# Sequence changes in a minibinder against a bacterial Rrf2 family transcriptional regulator

Target sequence: MLKLTNKVEYGIRALLRLHLNGSLTTKELSYIELIPESFLERIMVEFKNAGIVEGKRGPKGGYYLKKKPDDIKIIEIIELLEGKFGIVKCIESDNNCSFISMCLMKGFWKKMNEQIENFLSKITLKDIIDEMRK

Starting binder, 85 residues: NKYPPFSFERMYEFLRENPNLGPDEDETALEYVERLSEEDRAEFERKFKEYYERNGFLPPNASLEHIMRAAYIETKVYMRQKAEQ

Co-folded model of the target and the binder:
Amino acid sequence: MLKLTNKVEYGIRALLRLHLNGSLTTKELSYIELIPESFLERIMVEFKNAGIVEGKRGPKGGYYLKKKPDDIKIIEIIELLEGKFGIVKCIESDNNCSFISMCLMKGFWKKMNEQIENFLSKITLKDIIDEMRK
Amino acid sequence: NKYPPFSFERMYEFLRENPNLGPDEDETALEYVERLSEEDRAEFERKFKEYYERNGFLPPNASLEHIMRAAYIETKVYMRQKAEQ
């Protein structure tokens, strides 16, 4: 079954909360979303390095969104946190096709992966916000 | 799982019954709310009611604890934003 990792889920929830509440510390995010603070610290560093969030300095500092929700694509979050998107090992660039049937099916897997990537590339954080409660 | 109808009396009873749910380690949940100004306390009450009635950004099956945590954080943000103005 295709499934988002906890890291991707937590990252998206953190960004949604920052949009809703503005600037929050990792402790505040951990408190409201019930995500381990150390895990959030690592995620926020990745988001900051990618220009998605920015940190405030000072004792009451926190993180805030640097990009508008409409400019944050979900596929970009997935690839930032988990690396190259691939539904099967053969698509992940260092694949080894052990059997002729897997090699023959590689074109089908690649096409399927491209369709999923294309769909996800059209989904932004704003789309998720719009799908949530009004 | 539908919640019973909201009342402020029941909200405060829940705070008393769950002293460890406050946003700060040095005080109970009720002590936190009681030290707020009238304006800030009204904001906490309003946000708690909003989330309780499923009008906020929480999962449909959010626990009463999660509702309290959301209300606490939004009240802290409200207070912070006023101080910055």
């Amino acid at each position: 079954m295709l499934k988002l990792t906890n890291k991707v889920e937590y990252g998206i929830r953190a960004l949604l909360r920052l949009h809703l509440n503005g600037s929050l510390t990792t402790k505040e995010l951990s408190y409201i979303e019930l995500i381990p603070e150390s895990f959030l610290e690592r995620i926020m560093v990745e988001f900051k390095n990618a220009g998605i969030v920015e940190g405030k300095r000072g004792p009451k500092g926190g993180y805030y969104l640097k990009k508008k929700p409409d400019d944050i694509k979900i596929i970009e979050i997935i690839e930032l946190l988990e690396g190259k998107f691939g539904i099967v090992k053969c698509i992940e660039s260092d694949n080894n096709c052990s059997f002729i049937s897997m090699c023959l099916m590689k074109g089908f897997w690649k096409k399927m992966n491209e369709q999923i990537e294309n769909f996800l590339s059209k989904i932004t954080l704003k789309d998720i916000i719009d799908e949530m409660r009004k | 799982n539908k919640y019973p109808p909201f009342s402020f009396e029941r909200m405060y009873e829940f705070l008393r019954e769950n002293p460890n749910l406050g946003p700060d380690e040095d005080e109970t949940a009720l002590e936190y709310v009681e030290r707020l100004s009238e304006e800030d306390r009204a904001e906490f009450e309003r946000k708690f009611k909003e989330y309780y009635e499923r009008n906020g950004f929480l999962p449909p099956n959010a626990s009463l604890e999660h509702i309290m945590r959301a209300a606490y954080i939004e009240t802290k943000v409200y207070m912070r934003q006023k101080a910055e103005q």

The site on this Rrf2 family regulator was largely helical, with hydrophobic target residues (L20, Y31, I32, L34, M132) alongside charged ones (R17, E28). Helix 4 of the starting binder supplied most of the interface: H66, R69, A70, Y72 and I73 gathered around target Y31 and I32, and R80 paired with target E28. From helix 3, binder Y51 and F57 reached target R17.

All structures and rankings here were computed; no affinity was measured. Each mutant was compared with the parent sequence, meaning the best design up to that point.

## 1. R54Y and I73K

The R54Y/I73K mutant ranked far lower than the parent sequence and was discarded. Binder I73 had rested against target E28, Y31 and I32, whereas R54 had no stable contact. The mutant could not be placed reliably on the target. Putting a charge into a largely nonpolar contact was a plausible cause, although neither change was tested alone.

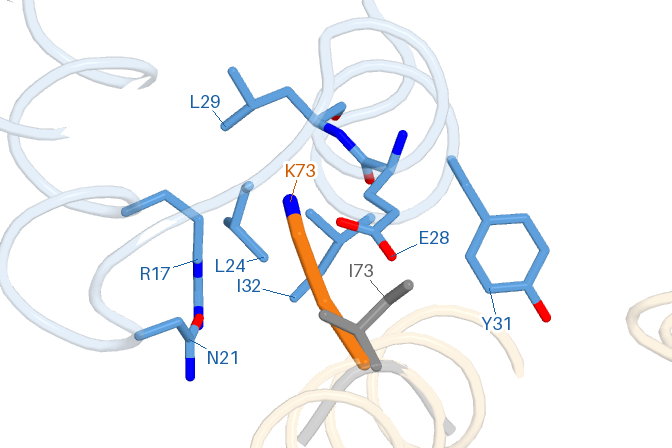
I73K overlaid on the parent pose near target E28, Y31 and I32, with the old side chain gray, the new one orange and target residues blue. These views use one predicted model apiece and draw its polar contacts as dashes; a bond that most other predictions lack is treated as absent in the text.

## 2. E74S

With E74S, predicted affinity fell sharply, and the change was dropped. Binder E74, in helix 4, had only grazed target R17 and N21, yet serine left the binding mode uncertain. Such light contacts did not explain the loss, though glutamate may have offered a longer-range attraction to the arginine.

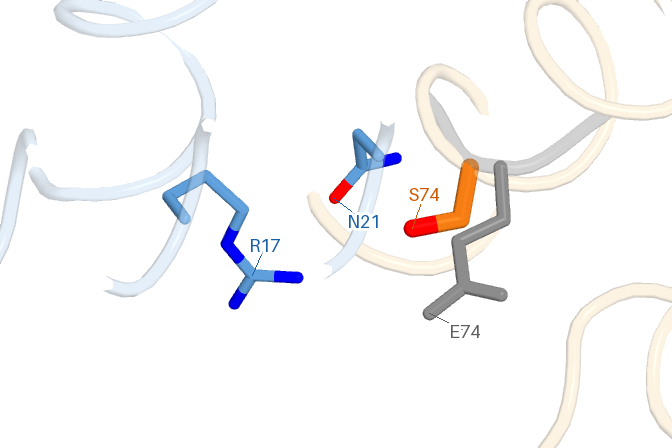
Binder E74S beside target R17 and N21.

## 3. L21M and Y51F

L21M with Y51F gave a much poorer predicted binder, so the parent sequence stood. Binder Y51 had hydrogen-bonded to target R17, and phenylalanine lacks the hydroxyl for this. Binder L21, in a loop, had bonded to target Y31 through its backbone, which methionine could in principle also do. No dependable pose emerged, and the effects could not be separated.

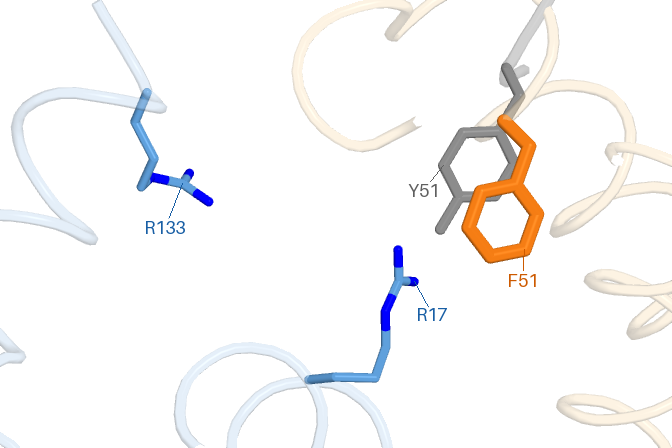
Binder Y51F with target R17 and R133.

## 4. E38G, F57R and N61D

Together, E38G, F57R and N61D ranked far lower and were rejected. Binder F57 had lain against target L20 and M132, its backbone bonded to target R17, while E38 and N61 had no persistent contacts. The mutant's placement was unresolved. Losing the aromatic ring may have mattered, but glycine could equally have destabilized helix 3.

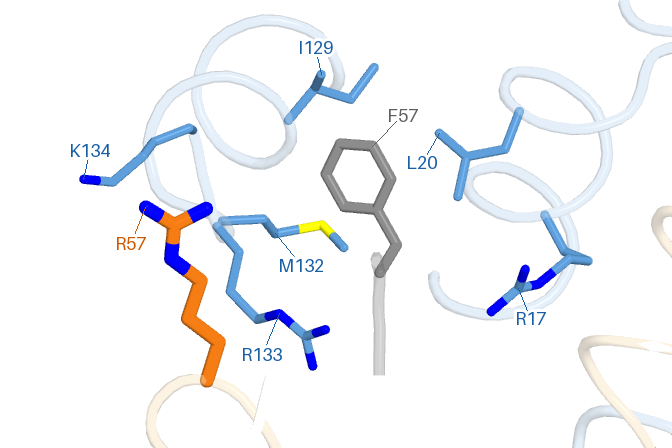
Binder F57R superimposed on the parent pose, near target R17, L20 and M132.

## 5. E25D and G56A

Predicted affinity rose with E25D and G56A, and this mutant became the parent sequence. Binder loop position 25 made no stable contact before or after, and A56 only brushed target M132. The pose shifted, however: binder P23 now met target K27, and E74 lay against target N21 and I32. Binder Y51 lost its bond to target R17, and R69 its hold on target Y31. Alanine favors helices more than glycine and may have steadied helix 3, but neither change could be credited alone.

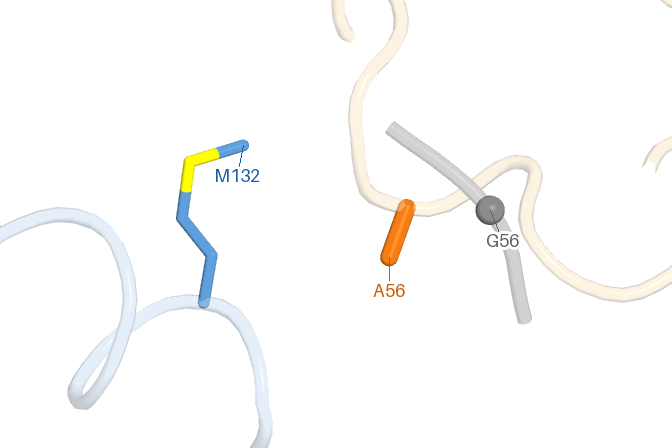
G56A near target M132, with the earlier binder overlaid on the new pose.

## 6. F57H, L58K and A70K

The combination of F57H, L58K and A70K was a far poorer predicted binder and was set aside. Binder H57 lost the phenylalanine's packing against target L20 and M132, and K58 lost the leucine's faint contacts. K70 still touched target I32 but brought a positive charge close to target R17. Binder H66 and E74 also lost hydrogen bonds to target I32 and N21, respectively, although R80 gained one to the target S23 backbone. Repulsion and lost packing may both have contributed.

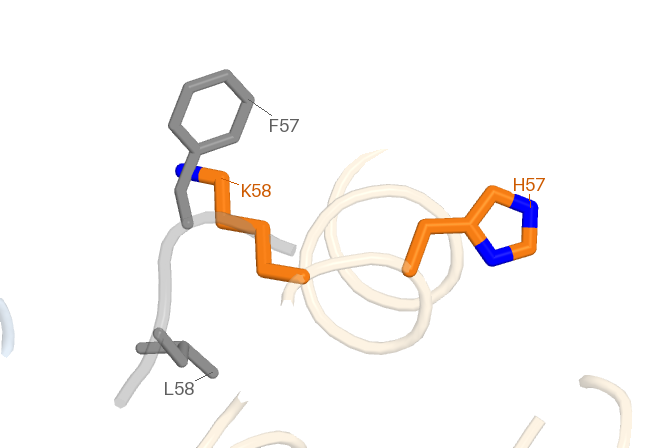
F57H and L58K, with the earlier binder superimposed on the new pose.

## 7. E74Y

E74Y ranked far below the parent sequence and was not kept. By this stage, binder E74 formed a salt bridge with target R17, hydrogen-bonded to N21 and lay against N21 and I32. With tyrosine, no convincing complex was obtained. Since both a small and a large neutral replacement had fared badly, the carboxylate was probably the important feature.

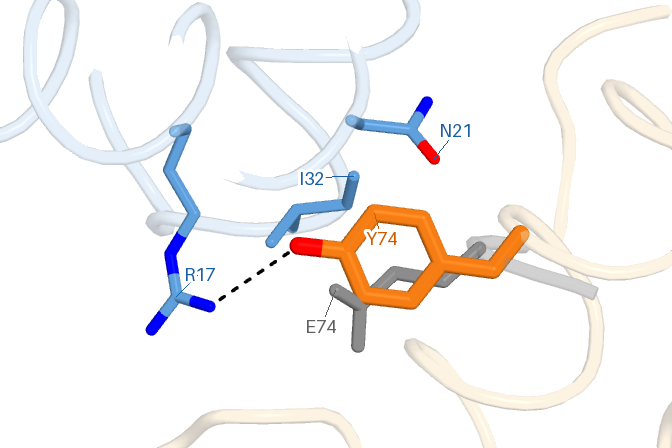
Binder E74Y among target R17, N21 and I32.

## 8. L21A

L21A produced a better predicted binder and was carried forward. Both leucine and alanine at this binder loop position made only glancing contact with target Y31. Elsewhere, packing was lost between binder E74 and target I32, and between binder V77 and target E28. The contacts did not account for the improvement.

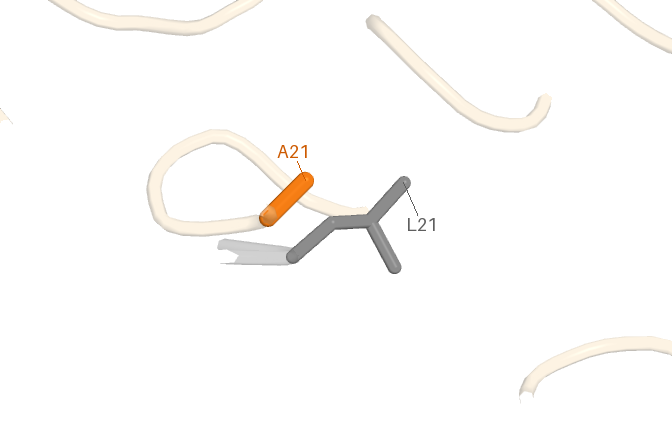
The L21A change in the binder, with no target residue near enough to be drawn.

## 9. Y51L, R54M and E74S

Introducing Y51L, R54M and E74S lowered predicted affinity greatly, and none was retained. Binder L51 and M54 both settled against target L20, and methionine removed a positive charge from near target R17. However, the hydrogen bonds from binder R54 and E74 to target N21 disappeared, along with the E74 salt bridge to target R17. The added hydrophobic contact apparently could not replace these polar interactions, consistent with the result for E74S alone.

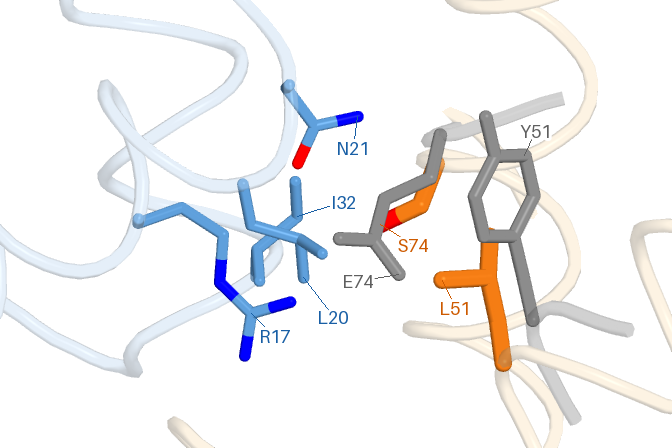
Binder E74S and Y51L with target R17, L20, N21 and I32.

## 10. F8K

The F8K mutant ranked much lower, leaving the parent sequence in place. Neither residue at this position in binder helix 1 engaged the target steadily, yet the pose moved. Binder P23 left target K27 and Y31, and H66 lost its bond to the target I32 backbone. In exchange, binder Y51 met target I32 and H66 met target Y31. The effect was presumably indirect, perhaps because phenylalanine supported the binder's own fold.

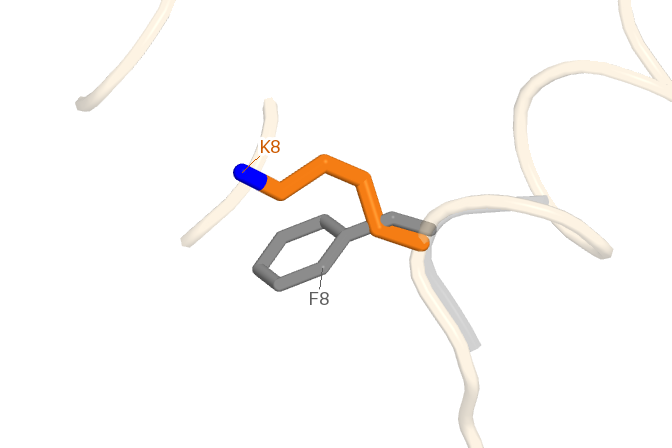
F8K, with the earlier binder laid over the new pose.

## 11. E53A, F57R and T75A

Combining E53A, F57R and T75A gave a mutant that ranked higher and became the parent sequence. None of these binder positions had a stable target contact before or after, as F57 had already lost its earlier packing. The contacts therefore offered no explanation, and no single change could be credited. The result did show that F57R, also present in mutant 4, was tolerated in this background.

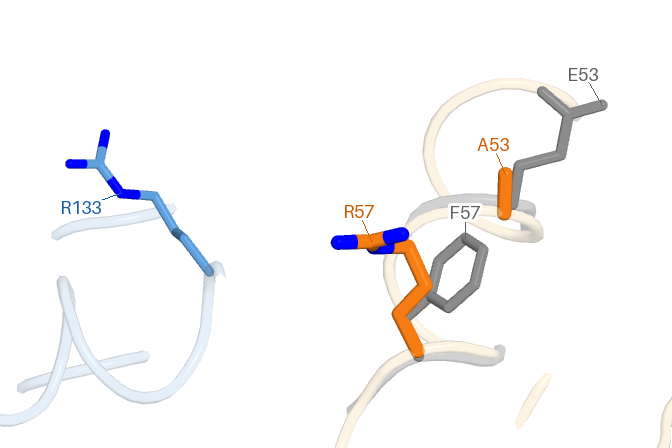
Binder F57R and E53A with target R133.

## 12. I73L, E74W and R80N

Predicted affinity fell steeply with I73L, E74W and R80N, and the mutant was discarded. In helix 4, binder I73 had fitted against target E28, Y31 and I32, while E74 and R80 formed salt bridges with target R17 and E28, respectively. Neutral tryptophan and asparagine could not preserve those charge pairs, and leucine altered the shape of the packing residue. No reliable pose remained, and any of the changes could have contributed.

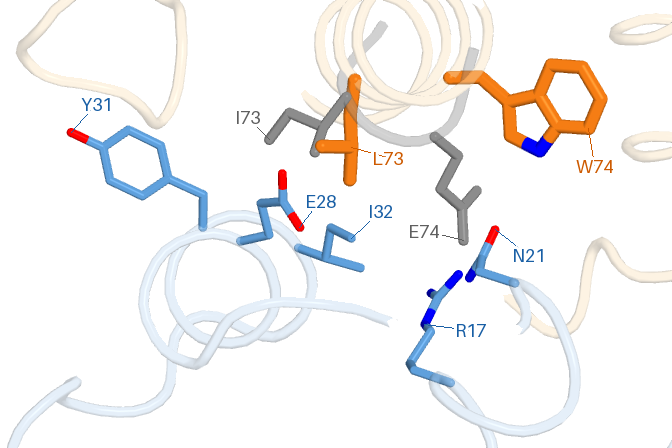
I73L and E74W overlaid on the parent pose, with target R17, N21, E28, Y31 and I32.

## 13. R54K

R54K made a poorer predicted binder and was not adopted. Despite its proximity to target R17, binder R54 had lain against target L20 and hydrogen-bonded to the L20 backbone and to N21. Lysine kept the charge but held none of these contacts. This suggested that the position depended on arginine's reach and its guanidinium group, which can bond to several partners at once.

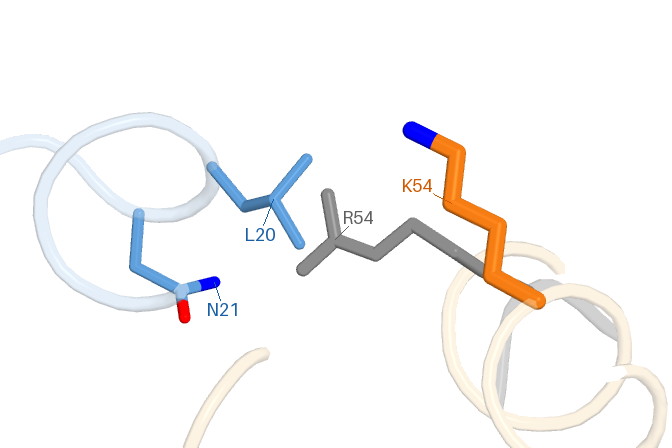
Binder R54K next to target L20 and N21.

## 14. E84M

E84M left the ranking essentially unchanged, and the parent sequence was retained. Binder E84, near the end of helix 4, had formed a salt bridge with target K56, whereas methionine found no lasting partner. That bridge seemed to contribute little, as is common for charge pairs at the edge of an interface.

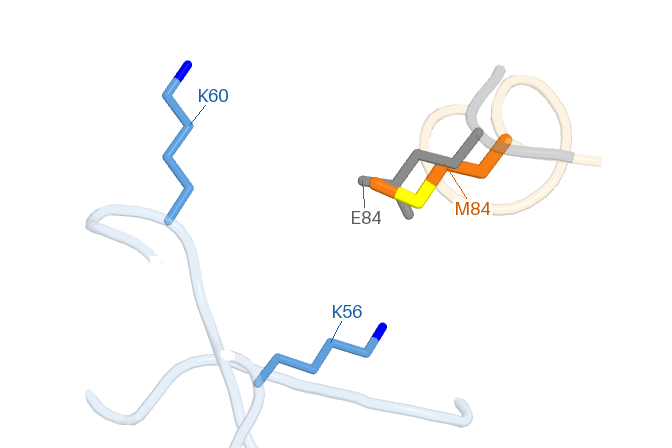
Binder E84M with target K56 and K60.

## 15. N55R

With N55R, the binder ranked lower, and the change was dropped. Binder N55, in helix 3, had hydrogen-bonded to target R17, and arginine instead set a like charge beside it. Neighboring R54 lost its packing against target L20 and its bond to target N21, and binder Q81 lost a bond to target S23. New contacts from binder R69 to target Y31 and from R80 to the target S23 backbone apparently did not compensate. Repulsion from target R17 was a likely cause.

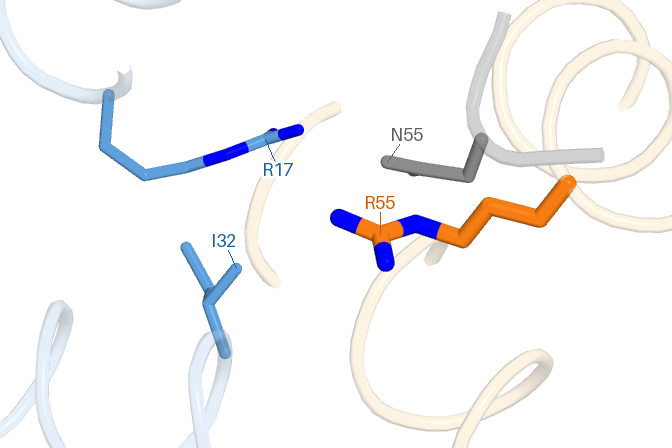
Binder N55R near target R17 and I32.

## 16. A21L, R54K and I73S

The mutant carrying A21L, R54K and I73S was a much poorer predicted binder and was rejected. A21L reversed an earlier favorable change, and R54K had already ranked lower alone. I73S replaced the binder's hydrophobic contact with target E28, Y31 and I32 by a small polar side chain. The complex could not be modelled with confidence, and the share due to I73S was unknown.

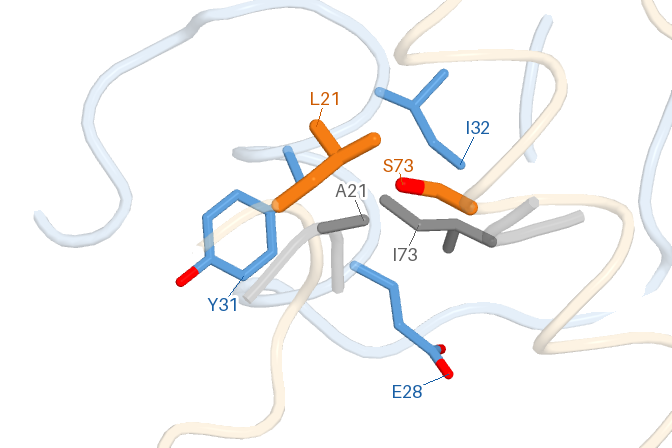
I73S and A21L superimposed on the parent pose, with target E28, Y31 and I32.

## The final design and what the predictions favored

Mutant 11 was the best design overall. It carried L21A, E25D, E53A, G56A, F57R and T75A, ranked far higher than the starting binder and had a confidently predicted interface.

Final binder sequence: NKYPPFSFERMYEFLRENPNAGPDDDETALEYVERLSEEDRAEFERKFKEYYARNARLPPNASLEHIMRAAYIEAKVYMRQKAEQ

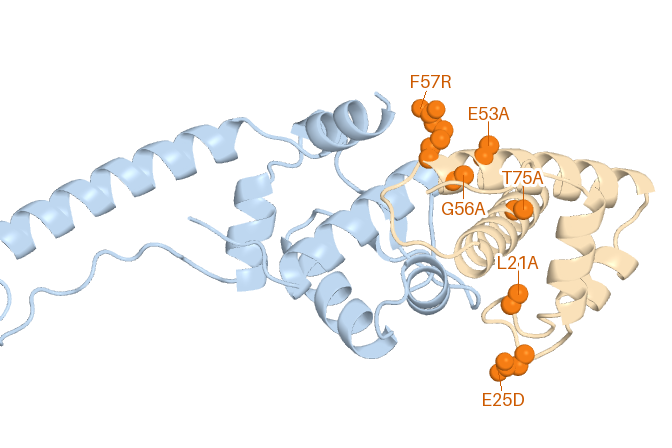
The final complex, with the target pale blue, the binder pale orange and side chains that differ from the start shown as orange spheres.

None of the retained changes made a stable target contact in the final model, so their benefit was probably indirect, through the binder's shape or pose.

The predictions most clearly favored polar partners for target R17 and N21. These were glutamate at binder position 74, asparagine at 55 and arginine at 54, which also engaged target L20. Single changes at each position lowered predicted affinity, most severely at 74.

Around target Y31 and I32, the favored design used close packing from binder I73, P23 and H66, the last also bonding to the target I32 backbone. Every mutant that replaced I73 ranked far lower, which pointed to a branched hydrophobic residue such as isoleucine, although other changes always accompanied it. Further along helix 4, binder V77 covered target L24, R80 paired with target E28, and Q81 bonded to target N21 and S23, but none was tested alone. The binder E84 salt bridge appeared dispensable.

The predictions disfavored neutral residues at binder position 74, lysine at 54, additional positive charge beside target R17, and lysine in place of binder F8, even though that position made no steady contact with the target.